# A helical minibinder against a Nevskia YciI family protein

The target is a YciI family protein from Nevskia. Its site consists mainly of two helical stretches, which the 92-residue binder meets with its first two helices. Every structure and outcome here is computed, and none rests on a binding measurement.

Target sequence: MKHFLVESTYLVPLATLETVRGAHRVYLQAGIDQGMVLCAGPQASGVGGVILVRGDSQETIEAFFASDPYVREGFARYRYVEFKPVLHAPLLADWTGAA

Starting binder: QKKERKRRAYFKVFRGFIRSLIKQARRLERRPDEDDEDAEEEIDAFELLFKILQDDFKRHIPGNSEKRRETEDLFDEFRDFLERLRRRRRRR

The predicted pose of the binder on its target:
């Protein structure tokens, strides 16, 4: 099990992004329901979002995000930072497991 | 060769996500709904996402036609569910 910080950068105005925001949220909720996504949200600066995600490999995570409406439409660019969650709150023990 | 590896990674997770989306959409059926506008936006979001996933699935077709048919059946089943849900809400 590998863990990633995923940073998105918006490539379009927010009004354009909002045309698919609902579908994007639904897609990420599916990731949460499957235990892949821990949490996600927009950056305070407004320039993009942050997603904490886990999977078997970066290839698996990239395949998941390929169907994200933000990526599919070309409205955001994603970058991936793998990390090992050696420190975590007890509440997150199951999600950060095998670390 | 790279396309083949991406197809395998995509397919490995894809069916689980479709089932999760169906589970999310079933919550719409159970919610008390005093705001039709919010419900329509959620149904629109599900429909858009399923169209995207259906198009992506067709591009990432595995060599096994049975798995393809099974996945297409899930899409059809869910599309029919969303249409029934939308009709029920419009009659309120």
């Amino acid at each position: 099990m590998k863990h990633f910080l995923v940073e998105s950068t918006y490539l379009v105005p927010l009004a354009t992004l909002e045309t698919v925001r609902g579908a994007h949220r639904v897609y990420l909720q599916a990731g949460i329901d499957q235990g892949m996504v821990l949490c996600a949200g927009p950056q305070a600066s407004g320039v993009g979002g942050v997603i904490l995600v886990r999977g078997d490999s970066q290839e698996t995570i990239e395949a998941f995000f390929a169907s994200d409406p933000y990526v599919r439409e070309g409205f955001a660019r994603y970058r991936y930072v793998e990390f090992k969650p050696v420190l975590h709150a007890p509440l997150l023990a199951d999600w950060t497991g095998a670390a | 060769q790279k396309k083949e590896r991406k197809r395998r990674a995509y397919f490995k997770v894809f069916r689980g996500f479709i089932r999760s989306l169906i589970k999310q959409a079933r919550r719409l059926e159970r919610r008390p709904d005093e705001d039709d506008e919010d419900a329509e936006e959620e149904i629109d979001a599900f429909e858009l996402l399923f169209k995207i996933l259906q198009d992506d699935f067709k591009r990432h077709i595995p060599g096994n036609s049975e798995k393809r048919r099974e996945t297409e059946d899930l899409f059809d089943e869910f599309r029919d569910f969303l249409e029934r849900l939308r009709r029920r809400r419009r009659r309120r």

All changes are in the binder. Each variant is compared with the baseline, the best design so far.

## Contacts along both binder helices

K6R/V13I/Q24M/F46Y alters Lys6 and Val13, which graze target Ala63 and Thr60; Gln24, which hydrogen-bonds to the target Val26 backbone and lies against Gln29; and Phe46, which rests on Val26. Predicted binding is essentially unchanged. Arg6 pairs with target Glu59 and Met24 spreads across Val26, Gln29, Ala30 and Asp33, but lost hydrogen bonds may offset these gains.

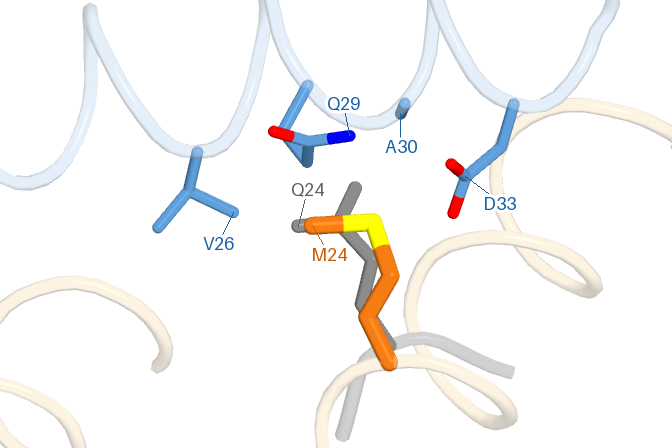
Q24M beside target Val26, Gln29, Ala30 and Asp33, with the old side chain gray, the new one orange and target residues blue. Dashes in these pictures mark polar contacts in a single prediction; only those that persist from model to model count as bonds in the text.

S20L/Q24Y replaces Gln24 and Ser20, which sits on target Ala30 and hydrogen-bonds to its backbone and to Asp33. The variant is a poorer predicted binder. It has no reliable docked position, perhaps because the larger side chains crowd the target helix.

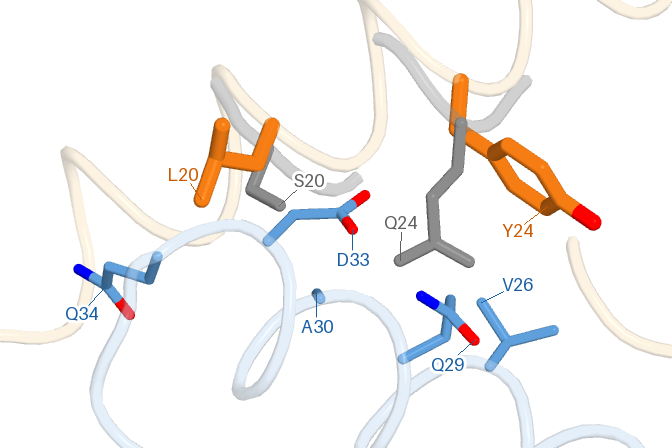
S20L and Q24Y near target Val26, Gln29, Ala30, Asp33 and Gln34.

A45Y/R59Y changes Ala45, against target Gly22 and Ala23, and Arg59, near the like charge of target Arg72. Predicted binding stays about level. Tyr45 also reaches target Val26, while Tyr59 finds no stable partner. Added contact and removal of the like charge bring no evident net benefit.

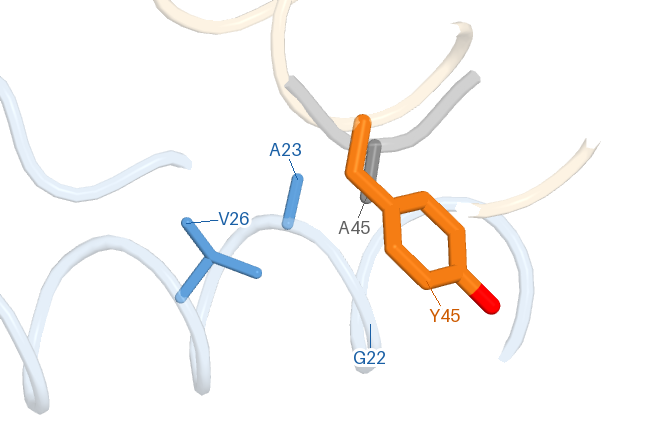
A45Y with target Gly22, Ala23 and Val26.

L49E/D55E changes Leu49, nestled against target Val26, Tyr27 and Pro69, and Asp55, salt-bridged to target Arg72. The pair is predicted to weaken binding. No dependable complex emerges. Glu55 keeps its charge, so burying an acid in the nonpolar patch at 49 is the likelier cost.

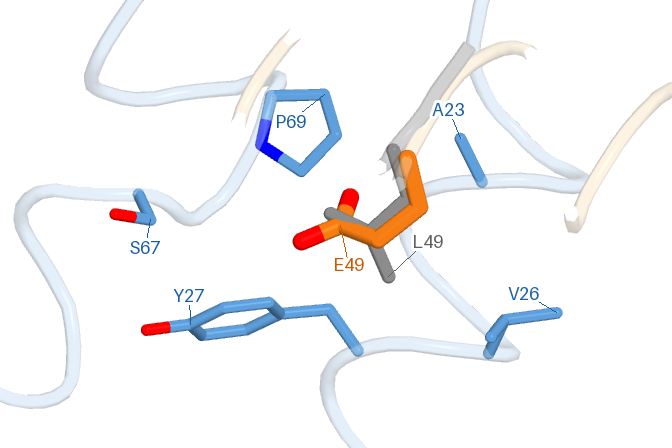
L49E among target Ala23, Val26, Tyr27, Ser67 and Pro69.

K12R/R59W replaces Lys12, salt-bridged to target Asp56, and again Arg59, beside target Arg72. The variant is a comparable predicted binder. Arg12 preserves the bridge and Trp59 has no lasting contact, which may explain why little changes.

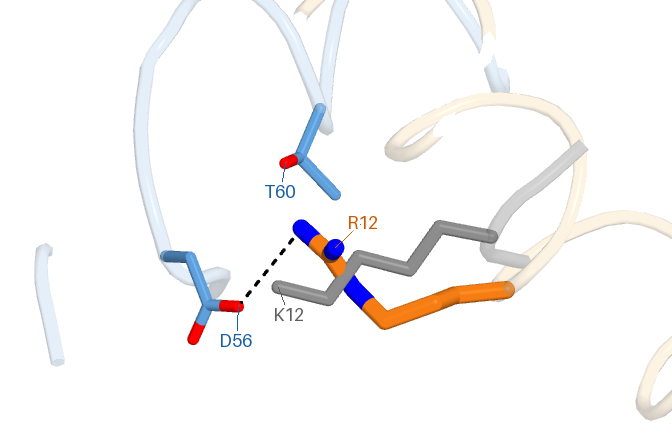
K12R near target Asp56 and Thr60.

L49F/D55F puts aromatic rings in place of the leucine on target Val26, Tyr27 and Pro69 and the aspartate paired with target Arg72. A poorer predicted binder results, with no well-defined placement. Phe49 may be too bulky despite being nonpolar, though the lost charge at 55 could also matter.

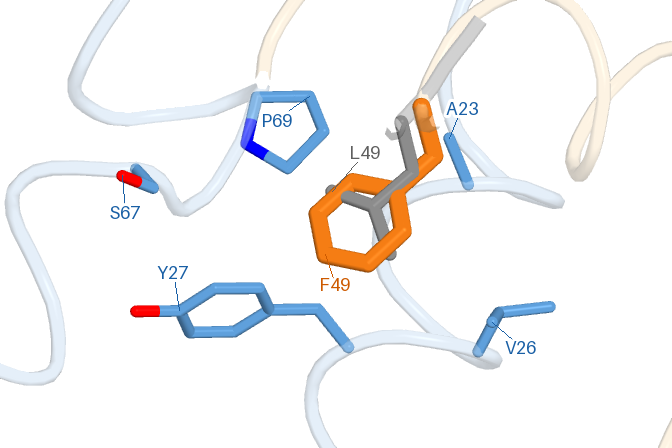
L49F among target Ala23, Val26, Tyr27, Ser67 and Pro69.

K12L/F46L/I52L/L53Q changes Lys12 and Phe46, partners of target Asp56 and Val26; Ile52, on target Pro69 and Arg72; and Leu53, which brushes target Tyr27 and Ser67. Predicted binding holds roughly steady. Leu46 and Leu52 keep their packing, while Gln53 meets target Tyr27 and hydrogen-bonds to the Ser67 backbone. The bridge at 12 disappears, so it seems dispensable or compensated.

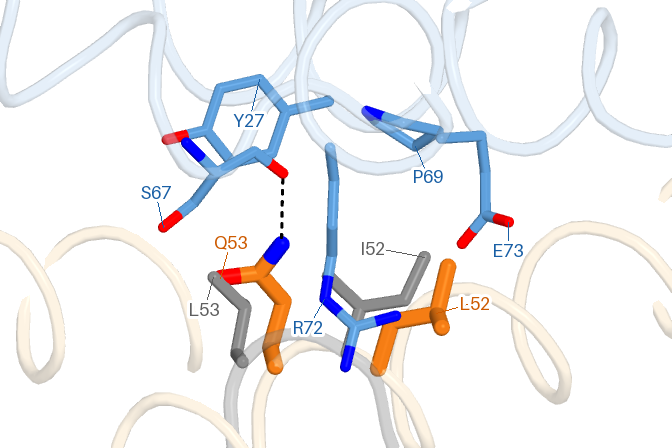
I52L and L53Q with target Tyr27, Ser67, Pro69, Arg72 and Glu73.

R27F/L53A replaces Arg27, which has no consistent target partner, and the lightly engaged Leu53. The variant is about equal as a predicted binder. Neither new residue holds a contact, suggesting that these positions contribute little in the starting design, which is still the baseline.

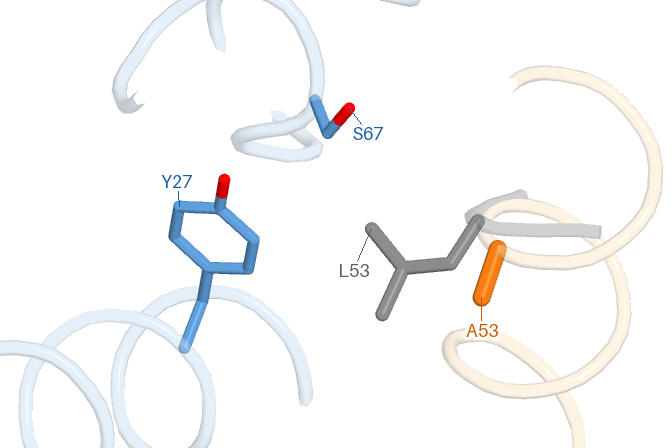
L53A near target Tyr27 and Ser67.

## The face around target Tyr27, Ala30 and Gln34

F17T/F46I removes the ring lying on target Ala30, Gln34, Met36 and Phe64, and the ring on target Val26. The result is a much better predicted binder and becomes the baseline. Thr17 lies against target Tyr27 and hydrogen-bonds to Gln34, while Ile46 only skims Val26. Binder Val13 now reaches target Phe64, and binder Leu49 adds target Ala23. Smaller side chains may let the helices seat better, though neither change is tested alone.

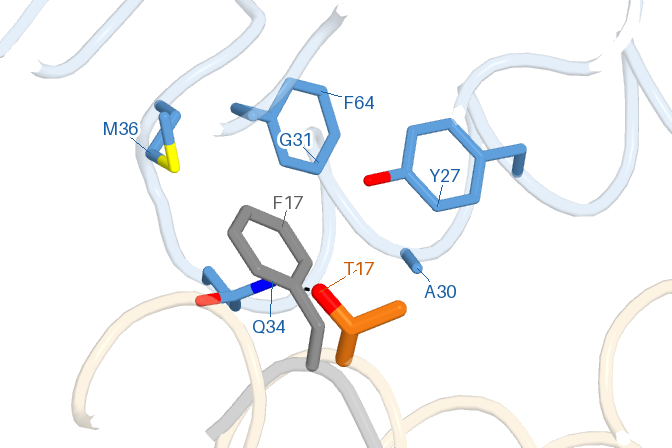
F17T with target Tyr27, Ala30, Gly31, Gln34, Met36 and Phe64.

V13N/T17D/L21G/I46V changes Val13, on target Phe64; Thr17, at target Tyr27 and Gln34; and Leu21 and Ile46, both grazing target Val26. Together they are predicted to weaken binding sharply. Asp17 hydrogen-bonds to target Tyr27 and Gln34, and Val46 packs against Val26. However, Asn13 leaves target Phe64, Gly21 loses contact, and binder Leu49 slips off target Ala23 and Pro69. Lost nonpolar packing and a helix-destabilizing glycine are plausible causes.

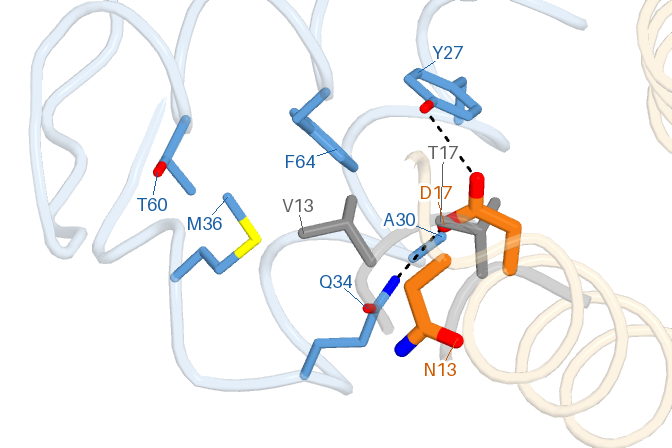
T17D and V13N near target Tyr27, Ala30, Gln34, Met36, Thr60 and Phe64.

G16S/Q24S alters Gly16, just touching target Gln34, and Gln24, at target Val26 and Gln29. This variant is a poorer predicted binder. Ser16 leans on target Gln34 and binder Arg27 pairs with target Asp33, but Ser24 scarcely reaches the target and binder Ser20 lets go of Asp33. Serine may be too short for position 24.

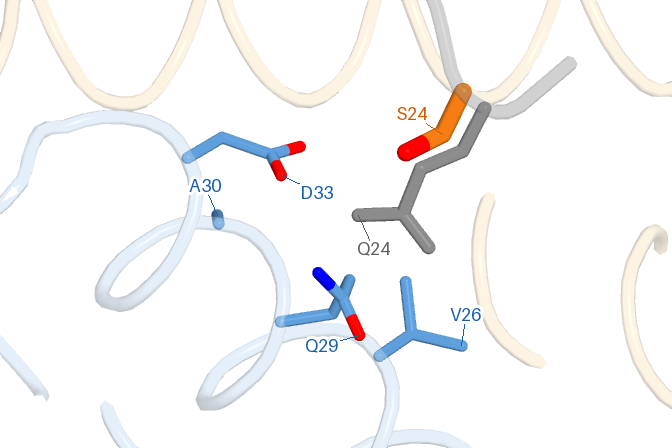
Q24S with target Val26, Gln29, Ala30 and Asp33.

## Binder position 24 and the region around target Arg72

S20A/Q24I/D56T/R59E changes Ser20, at target Ala30 and Asp33; Gln24, at target Val26 and Gln29; Asp56, bonded to target Ser67 and Arg72; and Arg59, beside that same arginine. The set is predicted to strengthen binding and is carried forward. Ala20 and Ile24 cover target Ala30, with Ile24 also on Val26 and Gln29. Thr56 keeps the hydrogen bond to target Ser67, and Glu59 takes over from binder Asp55 and Asp56 in pairing with target Arg72. Binder Arg27 bridges to target Asp33. Nonpolar coverage and better charge matching may both help.

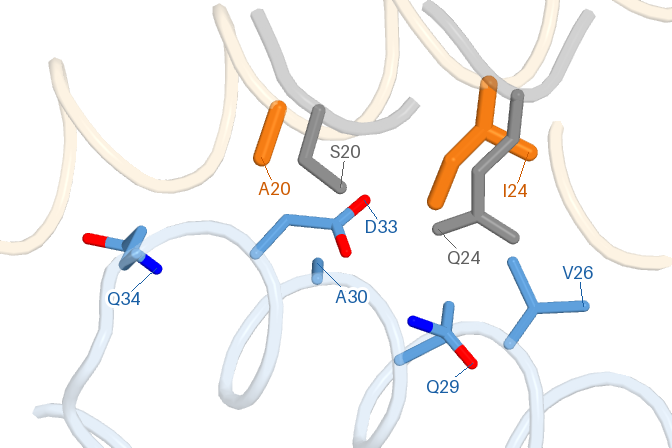
Q24I and S20A beside target Val26, Gln29, Ala30, Asp33 and Gln34.

I24V/L53F shortens Ile24, on target Val26, Gln29 and Ala30, and enlarges Leu53, now on target Ser67. The variant is a far poorer predicted binder. Val24 only brushes its neighbors, while Phe53 presses on target Tyr27 and Ser67. Looser packing at 24, crowding at 53, or both could be responsible.

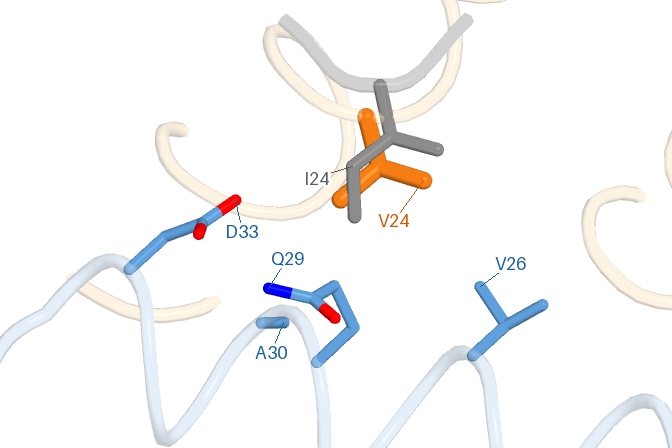
I24V with target Val26, Gln29, Ala30 and Asp33.

I24Q/P62A returns glutamine to the position over target Val26, Gln29 and Ala30, and replaces a loop proline with no regular target contact. Predicted binding barely moves, and the baseline stays. Gln24 regains its hydrogen bond to the target Val26 backbone, and Ala62 remains unengaged. Isoleucine is therefore unlikely to explain the previous gain by itself.

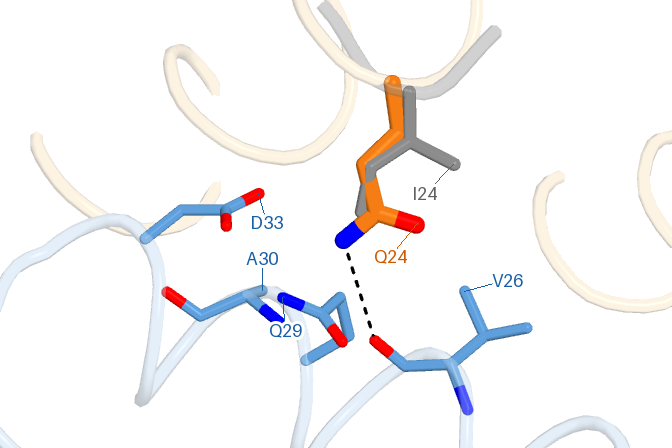
I24Q with target Val26, Gln29, Ala30 and Asp33.

I24F/E59A changes the same isoleucine and the binder glutamate paired with target Arg72. These changes are predicted to weaken binding. Phe24 touches target Val26 and Gln29 but misses Ala30, and Ala59 has no partner, although binder Asp55 resumes bridging to target Arg72. The ring may fit badly, or the replacement bridge may be less useful.

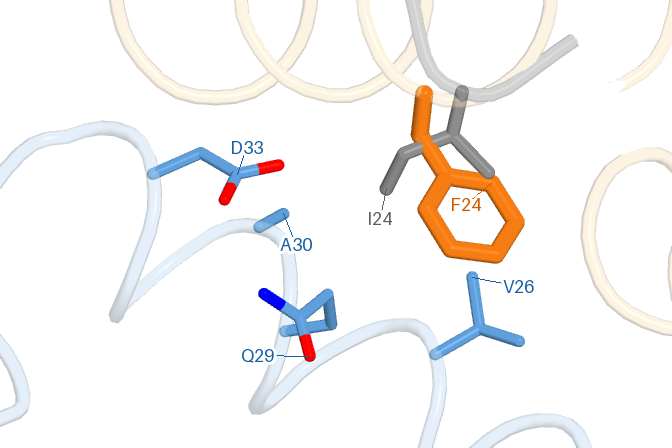
I24F with target Val26, Gln29, Ala30 and Asp33.

## Central packing and neighboring positions

L48I/I52R alters Leu48, skimming target Val20 and Ala23, and Ile52, against target Ser67, Pro69 and Arg72. A much poorer predicted binder results. Ile48 grazes only target Ala23. Arg52 bridges to target Glu73 but leaves Ser67 and Pro69, and the bridge probably cannot repay lost packing and a positive charge beside target Arg72.

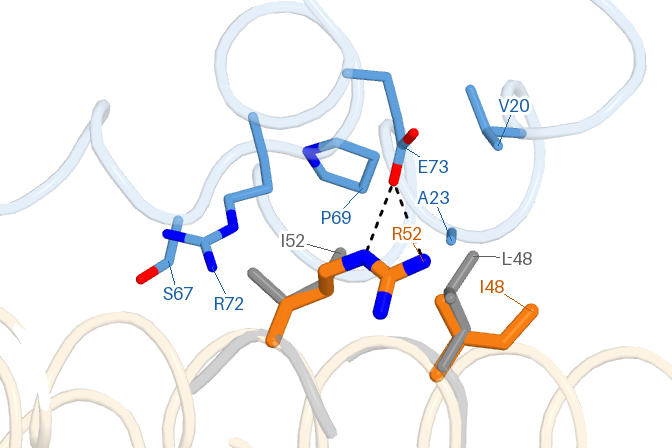
I52R and L48I near target Val20, Ala23, Ser67, Pro69, Arg72 and Glu73.

G16T/L21W enlarges Gly16, at the edge of target Gln34, and Leu21, on target Ala30. The pair is predicted to weaken binding greatly. Thr16 hydrogen-bonds to target Gln34 and Trp21 lands on Tyr27, but binder Ile24 loses target Val26 and binder Leu53 loses target Ser67. The added bulk may wedge the surfaces apart.

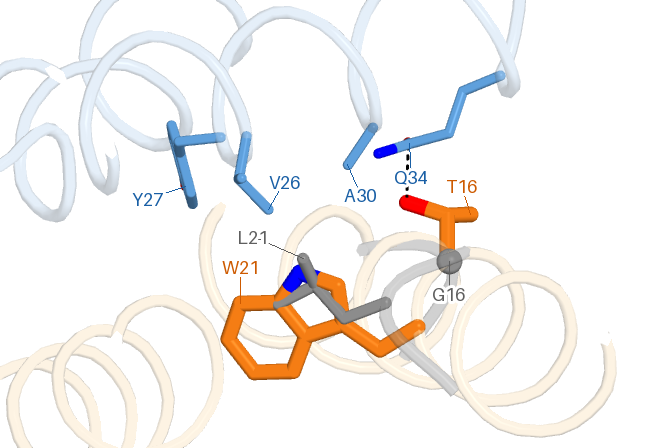
L21W and G16T with target Val26, Tyr27, Ala30 and Gln34.

F50H/R89I replaces Phe50 in the binder's second helix and Arg89 in its third, neither in sustained contact with the target. The variant is a better predicted binder and is kept. Neither new residue engages the target, but binder Lys6 now pairs with target Glu59, and binder Thr56 and His60 meet target Ala66 and Ala63. The effect seems indirect, and the contacts do not reveal how it arises.

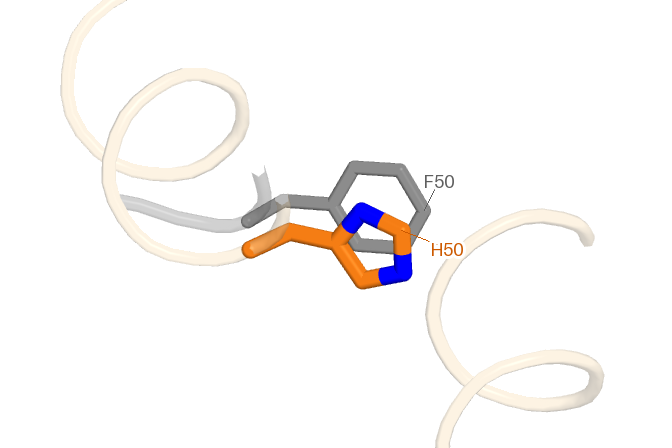
F50H, with no target residue close enough to be drawn.

## What this target wants from a binder

The best design carries F17T/S20A/Q24I/F46I/F50H/D56T/R59E/R89I. It is a far better predicted binder than the start, with a confidently modelled interface.

Final binder: QKKERKRRAYFKVFRGTIRALIKIARRLERRPDEDDEDAEEEIDAIELLHKILQDTFKEHIPGNSEKRRETEDLFDEFRDFLERLRRRIRRR

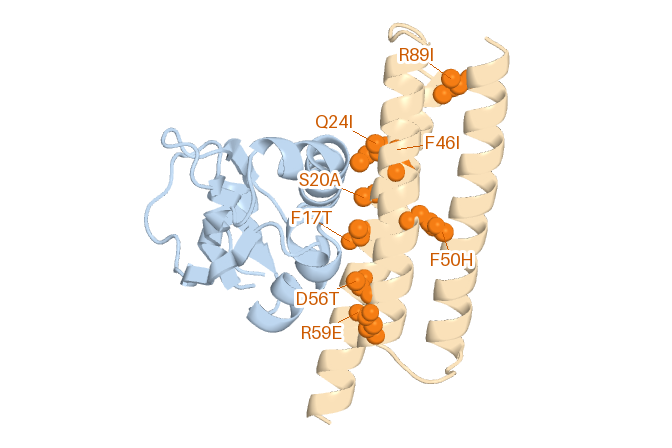
The final complex, with the target pale blue, the binder pale orange and the side chains that differ from the start as orange spheres.

The predictions favor compact packing, though every change was tested in combination. On the binder's first helix, that means Val13 on target Phe64, a small hydrogen-bonding Thr17 at target Tyr27 and Gln34, and Ala20 and Leu21 over target Ala30. Position 24 suits a medium-sized side chain that reaches target Val26 and Gln29, such as isoleucine or glutamine.

On the second helix, they favor aliphatic residues: leucine at 49 against target Val26, Tyr27 and Pro69, and isoleucine or leucine at 52 against Pro69. Binder Thr56 supplies a hydrogen bond to target Ser67, and an acid such as binder Glu59 complements target Arg72.

Poorer predicted binders argue against aromatic rings at binder positions 21, 24, 49 and 53, charges at 49 and 52, glycine at 21, and short side chains at 24. A new hydrogen bond or salt bridge does not appear to compensate for disturbed central packing.